# Stepwise mutation of a minibinder against a DUF2283 protein

The target was an archaeal DUF2283 domain-containing protein.

Target sequence: MKQLNITRSRKEYIIKDLKFNYDKLNDLLYVYRENSNVYTNIVVGEFHLEFDKEGEIVGMEILKASELLSEYGILKKSLENIENVSFKVVVNNNSLLVFLGINALNEEKSATITMSDIKSPIMQVVA

Starting binder sequence: SEAARRRALRDALEEIAYLARQFGLAALRPRIEIREVREGDERFLLVDAYYSSGTEIHPRAPIED

The two are predicted to dock like this:
């Protein structure tokens, strides 16, 4: 039996200087990289991730943003007064984690968003 | 053309397989819906994959001759 030698690798994406738009009427937070072309959209619950053709994450749309982010101390008034946004993406064989950082009203707030389907018992270890 | 449409479908299915792997869905079979849409002079193949977990993957592949 041949065992593949898998080097565990962690892909980390730190996306800084992101553009953002908070749609107050629809409670939609959209965070994106300017001058990117979205090829694929992935929907996981209220989170829509946008990927370009090279497979890089170029945007994220959060539905019901004030409801979902309130448990992290990110309230509607914070979303209406965003100064800057960042997010860090950590990709493992079994998980996708998104750390959302928001600076608003002279405060730094963060939310950790785990994509639940990655915790499924069905995971492939071999690339 | 039919050849361009087939290439777009192949590209979209490859993208679905790639992202499904990153989200731990590679062993699952999605329900696939395919539509062609026109935006101005451009045509796109929408290949929507729906997984039983609730995850959806929606590539939008250009149909280019």
């Amino acid at each position: 039996m041949k065992q593949l030698n898998i080097t565990r690798s962690r892909k980390e994406y730190i996306i800084k200087d992101l553009k953002f738009n908070y749609d107050k009427l629809n409670d939609l937070l959209y965070v994106y990289r300017e001058n990117s072309n979205v090829y694929t959209n992935i929907v996981v619950g209220e989170f829509h991730l946008e990927f370009d053709k090279e497979g890089e994450i170029v945007g994220m749309e959060i539905l019901k943003a004030s409801e979902l982010l309130s448990e992290y101390g990110i309230l509607k008034k914070s979303l209406e007064n965003i100064e800057n946004v960042s997010f860090k993406v950590v990709v493992n064989n079994n998980s996708l984690l998104v750390f959302l950082g928001i600076n608003a009203l002279n405060e730094e707030k963060s939310a950790t968003i785990t994509m639940s389907d990655i915790k499924s018992p069905i995971m492939q270890v071999v690339a | 053309s039919e050849a361009a449409r087939r290439r777009a479908l192949r590209d979209a299915l490859e993208e679905i397989a790639y992202l499904a792997r990153q989200f731990g869905l590679a062993a699952l079979r999605p329900r696939i819906e395919i539509r062609e849409v026109r935006e101005g002079d451009e045509r796109f193949l929408l290949v929507d994959a729906y997984y039983s977990s609730g995850t959806e993957i929606h590539p939008r592949a250009p149909i280019e001759d």

All complexes were modeled, and the binding outcomes drawn from them are predictions rather than measurements.

## Step 1: A to M at position 27, T to K at position 55

Together, these binder mutations were predicted to be strongly deleterious, and the starting design remained the incumbent. Binder T55 had hydrogen-bonded to target D117, whereas A27 had no stable contact. The variant could not be placed reliably on the target, leaving the responsible mutation unidentified.

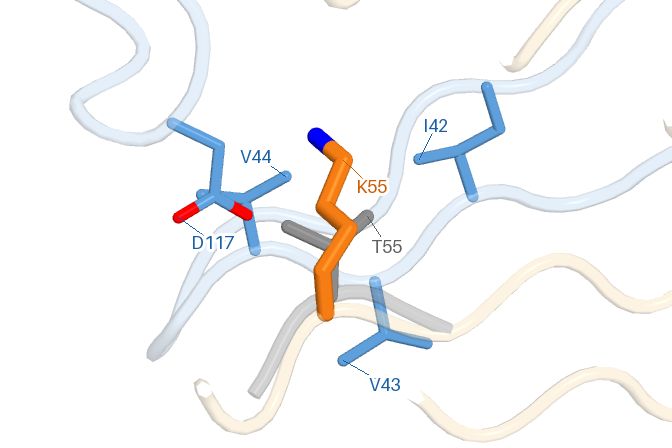
T (gray) to K (orange) at position 55, overlaid on the earlier pose, with target I42, V43, V44 and D117 (blue). Throughout, dashed lines are the polar contacts of just the one model drawn; some don't hold up in repeat predictions, and the text doesn't count them.

## Step 2: R to P at position 43, E to Y at position 56

This pair was predicted to be very harmful and was discarded. Binder E56 had paired backbones with target V43 and packed against it; the variant had no dependable pose. Binder R43 had made no lasting contact, but proline lacks a backbone NH and may have disrupted the binder's second strand.

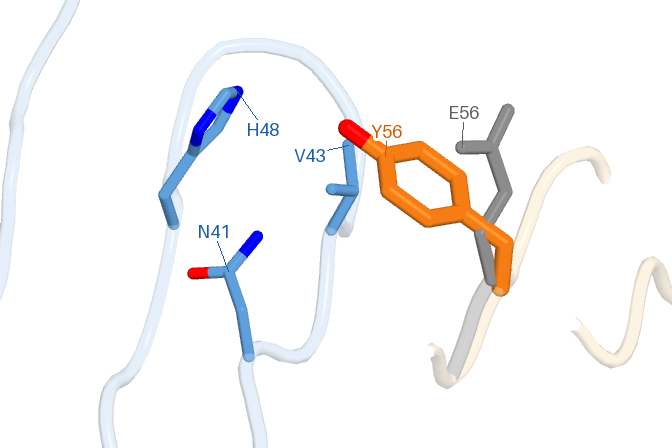
E to Y at position 56, overlaid on the earlier pose, with target N41, V43 and H48.

## Step 3: E to R at position 15, I to L at position 57

A strongly deleterious effect was predicted, so the incumbent stood. E15, on the binder's first helix, had rested against target Y39 and T40 and hydrogen-bonded to T40. I57, on its third strand, had contacted target I42. No reliable complex emerged to show which change mattered.

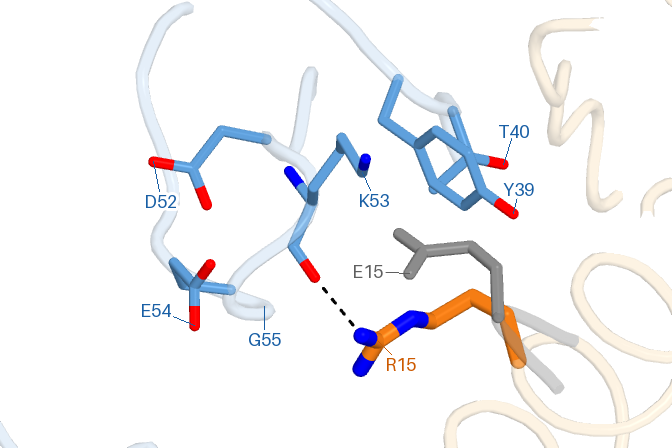
E to R at position 15, with target Y39, T40 and D52 through G55.

## Step 4: A to S at position 27, S to T at position 53

These loop mutations were predicted to be neutral and were not retained. Binder position 27 still lacked a stable contact, and T53 lost the serine's hydrogen bond to target D117, suggesting that this bond contributed little.

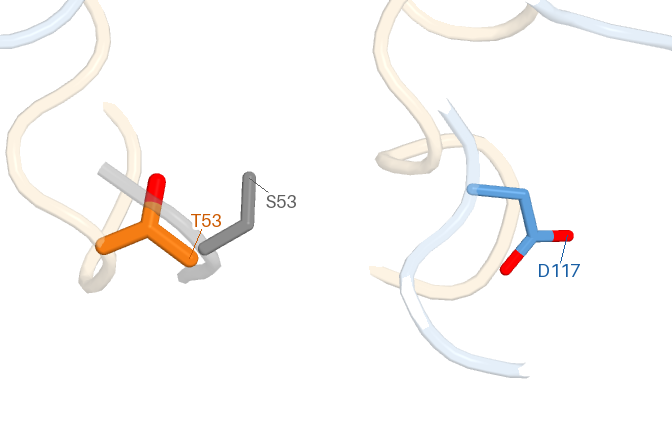
S to T at position 53, with target D117.

## Step 5: E to D at position 39

The mutation was predicted to be harmless but did not displace the incumbent. Neither acid, on the binder's first strand, engaged the target. Elsewhere, binder F23 gained contact with target V91 without evident benefit.

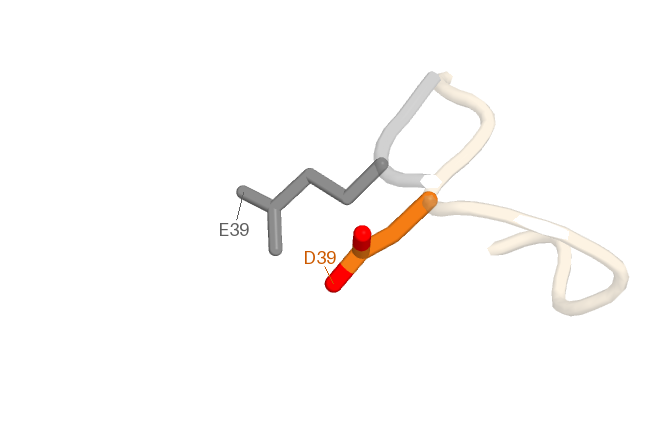
E to D at position 39, with no target residue near enough to draw.

## Step 6: Q to E at position 22

This mutation was predicted to be beneficial, and the variant became the incumbent. Both side chains, on the binder's first helix, only grazed target V91. The pose shifted and binder F23 came to rest against V91, although that contact had brought no gain in step 5. The contacts alone therefore did not explain the improvement.

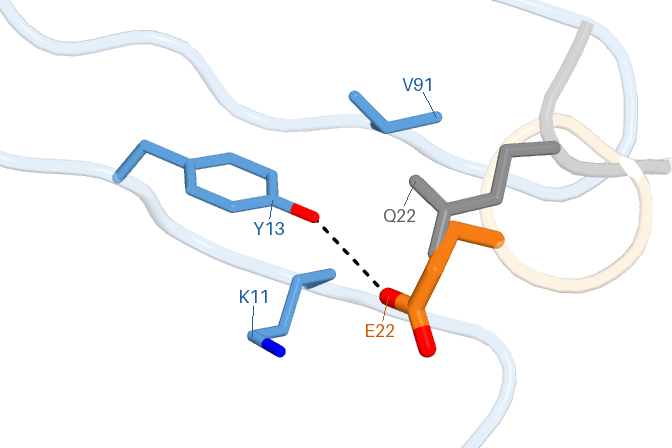
Q to E at position 22, with target K11, Y13 and V91.

## Step 7: D to E at position 11

Lengthening this acid was predicted to be harmful, and D11 stayed. Either residue, on the binder's first helix, merely brushed target Y39 and K53. Binder L19, however, lost its packing against target F51, so the cost may have been indirect.

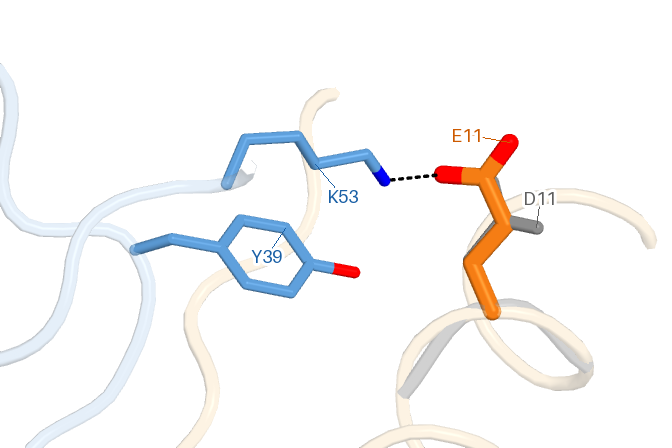
D to E at position 11, with target Y39 and K53.

## Step 8: E to F at position 15, A to E at position 26

The pair was predicted to be highly beneficial, and both mutations were carried forward. Binder E15 had packed against target Y39 and T40; F15 kept these partners and also reached target F51, K53 and G55. An aromatic ring plausibly covered this partly nonpolar patch better than a carboxylate, which is costly to bury. In a binder loop, E26 added only a glancing contact with target N93. F15 was thus the likelier contributor, though it was not tested alone.

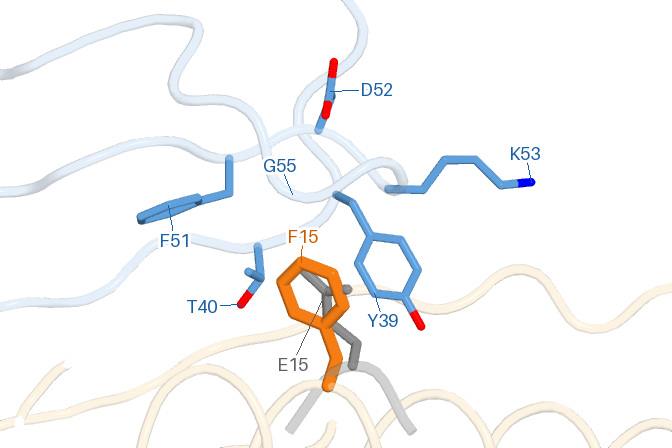
E to F at position 15, with target Y39, T40, F51, D52, K53 and G55.

## Step 9: Y to V at position 18, R to V at position 60

The two valines were predicted to be severely deleterious and were dropped. Y18, on the binder's first helix, had contacted target M1 and hydrogen-bonded to target K11, while R60, on its third strand, had paired backbones with target Y39. The variant adopted no trustworthy pose. Valine lacks tyrosine's reach and hydroxyl, but either mutation could have been responsible.

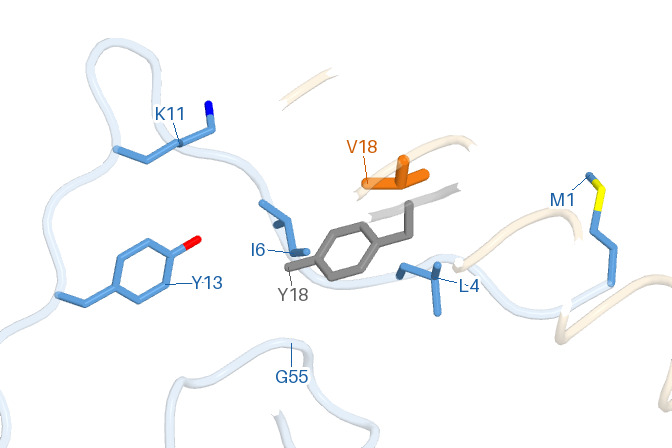
Y to V at position 18, with target M1, L4, I6, K11, Y13 and G55.

## Step 10: S to E at position 52

A neutral effect was predicted, leaving the incumbent unchanged. Binder S52, in a loop, had no persistent contact, and glutamate only skimmed target P121. Target Y39 gained a hydrogen bond from the backbone of binder A12 and packing from binder P62, with no apparent advantage.

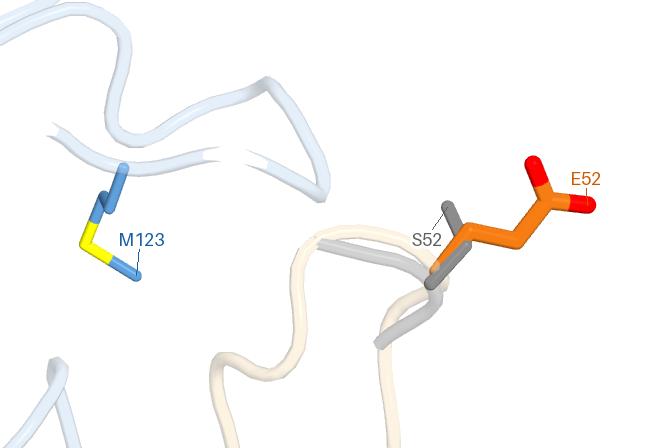
S to E at position 52, with target M123.

## Step 11: R to W at position 60

Tryptophan was predicted to be very harmful, and the binder kept R60. The backbone hydrogen bond with target Y39 survived, so the contacts did not account for the loss. The result implied that the side chain mattered too, perhaps through its charge or flexibility.

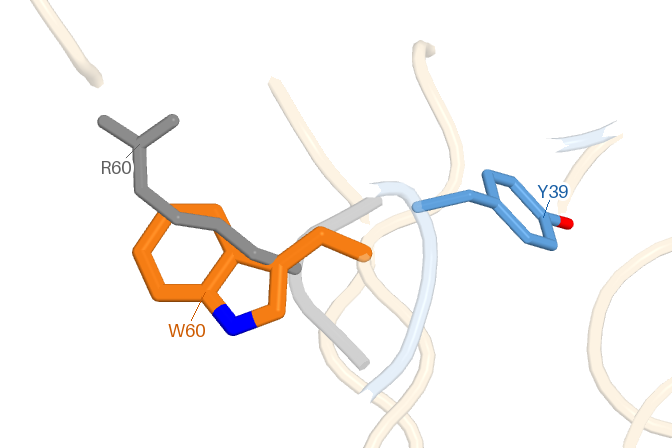
R to W at position 60, with target Y39.

## Step 12: E to R at position 22, E to A at position 56

This combination was predicted to be deleterious and was set aside. Binder E22 had lightly touched target K11, Y13, V91 and N92; R22 instead hydrogen-bonded to the backbone of target G55. Binder A56 preserved the backbone pairing with target V43 but lost the packing. That loss, or a positive charge near target K11, may have outweighed the new bond.

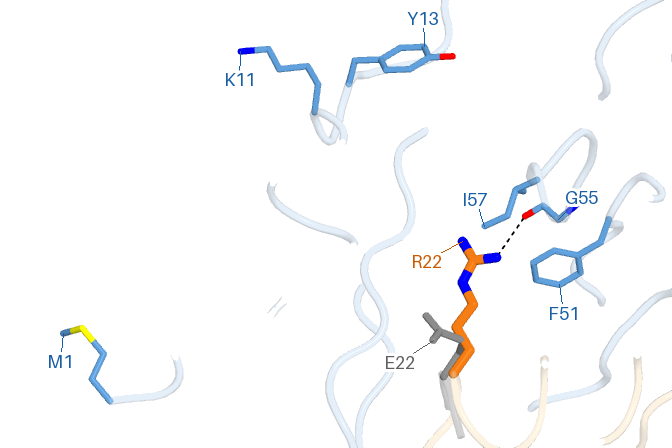
E to R at position 22, with target M1, K11, Y13, F51, G55 and I57.

## Step 13: F to V at position 15, R to H at position 29

The mutations were predicted to be strongly harmful, and neither was kept. Binder V15 still contacted target Y39 and T40 but no longer reached F51, K53 or G55. Binder loop position 29 had no stable contact in either form, making the smaller side chain at 15 the more probable cause.

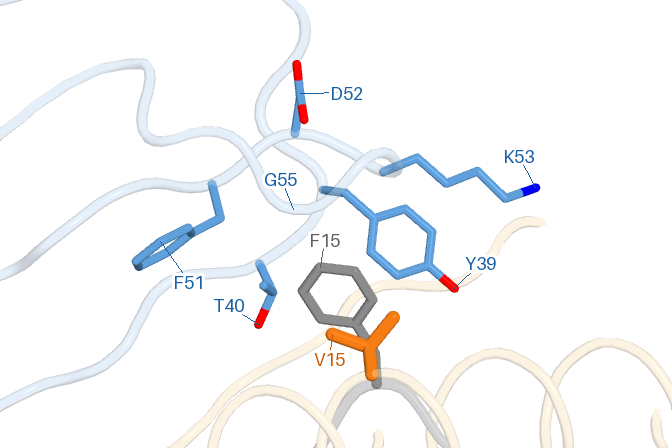
F to V at position 15, with target Y39, T40, F51, D52, K53 and G55.

## Step 14: E to A at position 14, T to V at position 55

Predicted to be helpful, this pair gave a new incumbent. By this stage binder T55 lay against target I42, and V55 extended that packing to target V44. Exchanging a hydroxyl for a methyl group probably suited these nonpolar strand residues. Binder L28 also gained contact with target K119. Position 14, on the binder's first helix, made no lasting contact, although its contribution could not be excluded.

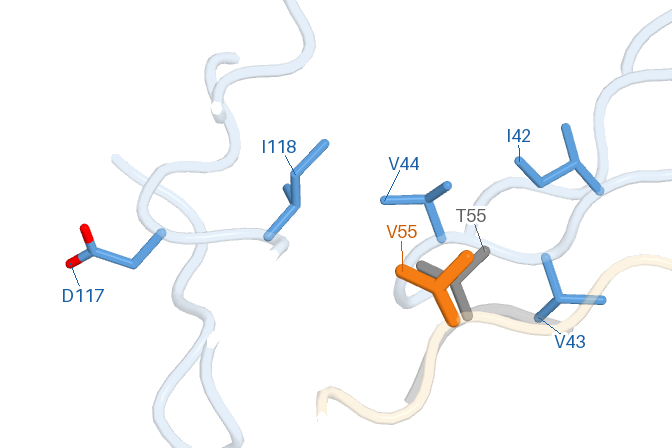
T to V at position 55, with target I42, V43, V44, D117 and I118.

## Step 15: H to N at position 58

Asparagine was predicted to be neutral and was not adopted. Like histidine, binder N58 packed against target N41 and paired with its backbone. It added hydrogen bonds to target T40 and N41, while binder V55 lost contact with target V44. These changes may have offset each other.

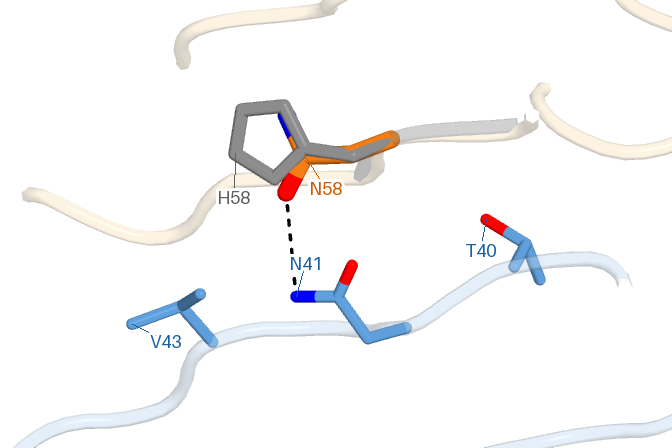
H to N at position 58, with target T40, N41 and V43.

## Step 16: F to R at position 15, L to Q at position 25

A harmful effect was predicted, and the incumbent was retained. Binder R15 still lay against target Y39 and T40, but exchanged the ring's other packing for hydrogen bonds to target T40 and the backbone of target D52 and K53. Binder loop position 25 traded packing against target K119 for a hydrogen bond to the backbone of target I118.

Binder L28 also lost contact with K119, and binder S53 lost its bond to I118 and its packing against target S120. The new polar contacts apparently did not compensate for these losses.

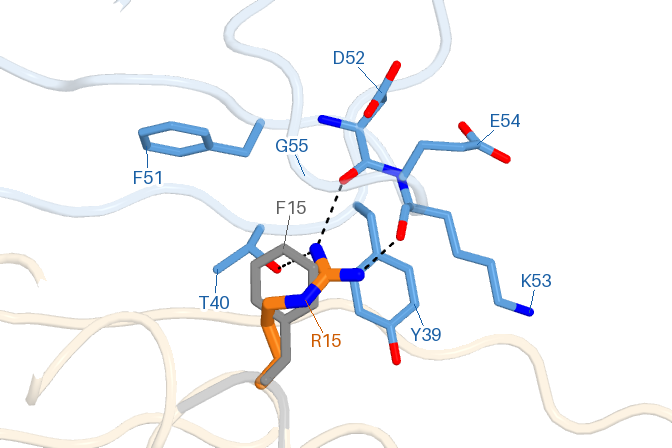
F to R at position 15, with target Y39, T40 and F51 through G55.

## The resulting design

The incumbent from step 14 was the best design overall and was predicted to bind far better than the start. It carried E to A at position 14, E to F at position 15, Q to E at position 22, A to E at position 26 and T to V at position 55.

Final binder sequence: SEAARRRALRDALAFIAYLAREFGLEALRPRIEIREVREGDERFLLVDAYYSSGVEIHPRAPIED

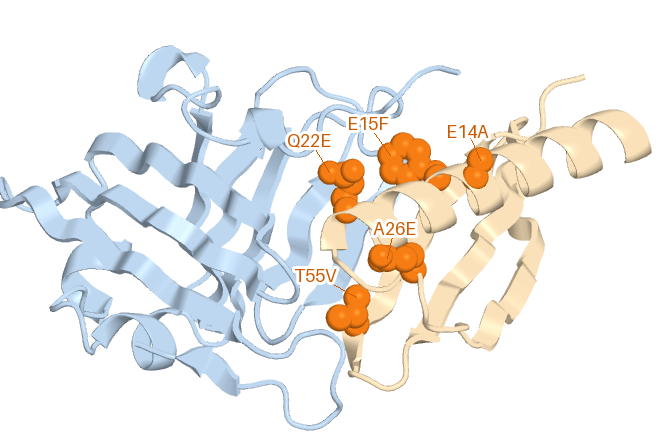
The final complex, with the target pale blue, the binder pale orange and side chains that differ from the start as orange spheres.

## What the predictions favored

The favored binder paired a strand with the target, joining the backbones of binder E56, H58 and R60 to target V43, N41 and Y39, respectively. Nonpolar side chains accompanied this pairing: binder V55 against target I42 and V44, binder I57 against I42, and binder P59 and A61 against Y39.

On the binder's first helix, the predictions favored a large aromatic residue at 15, spanning target Y39, T40, F51, K53 and G55, and glutamate at 22. Binder L19 covered target F51, while binder F23 sat among target I42, V44, L49, F51, V91 and I118. Neither was mutated, but both settings suggested a need for hydrophobic side chains. Binder L25, L28 and S53 engaged the target loop from I118 to S120.

The predictions argued against glutamate at binder position 11 and tryptophan at 60. With less certainty, because these mutations came in pairs, they also disfavored valine or arginine at 15, valine at 18, arginine at 22, glutamine at 25, proline at 43, lysine at 55, and alanine or tyrosine at 56. Overall, they favored preserving the strand pairing and extending nonpolar packing over trading that packing for extra hydrogen bonds.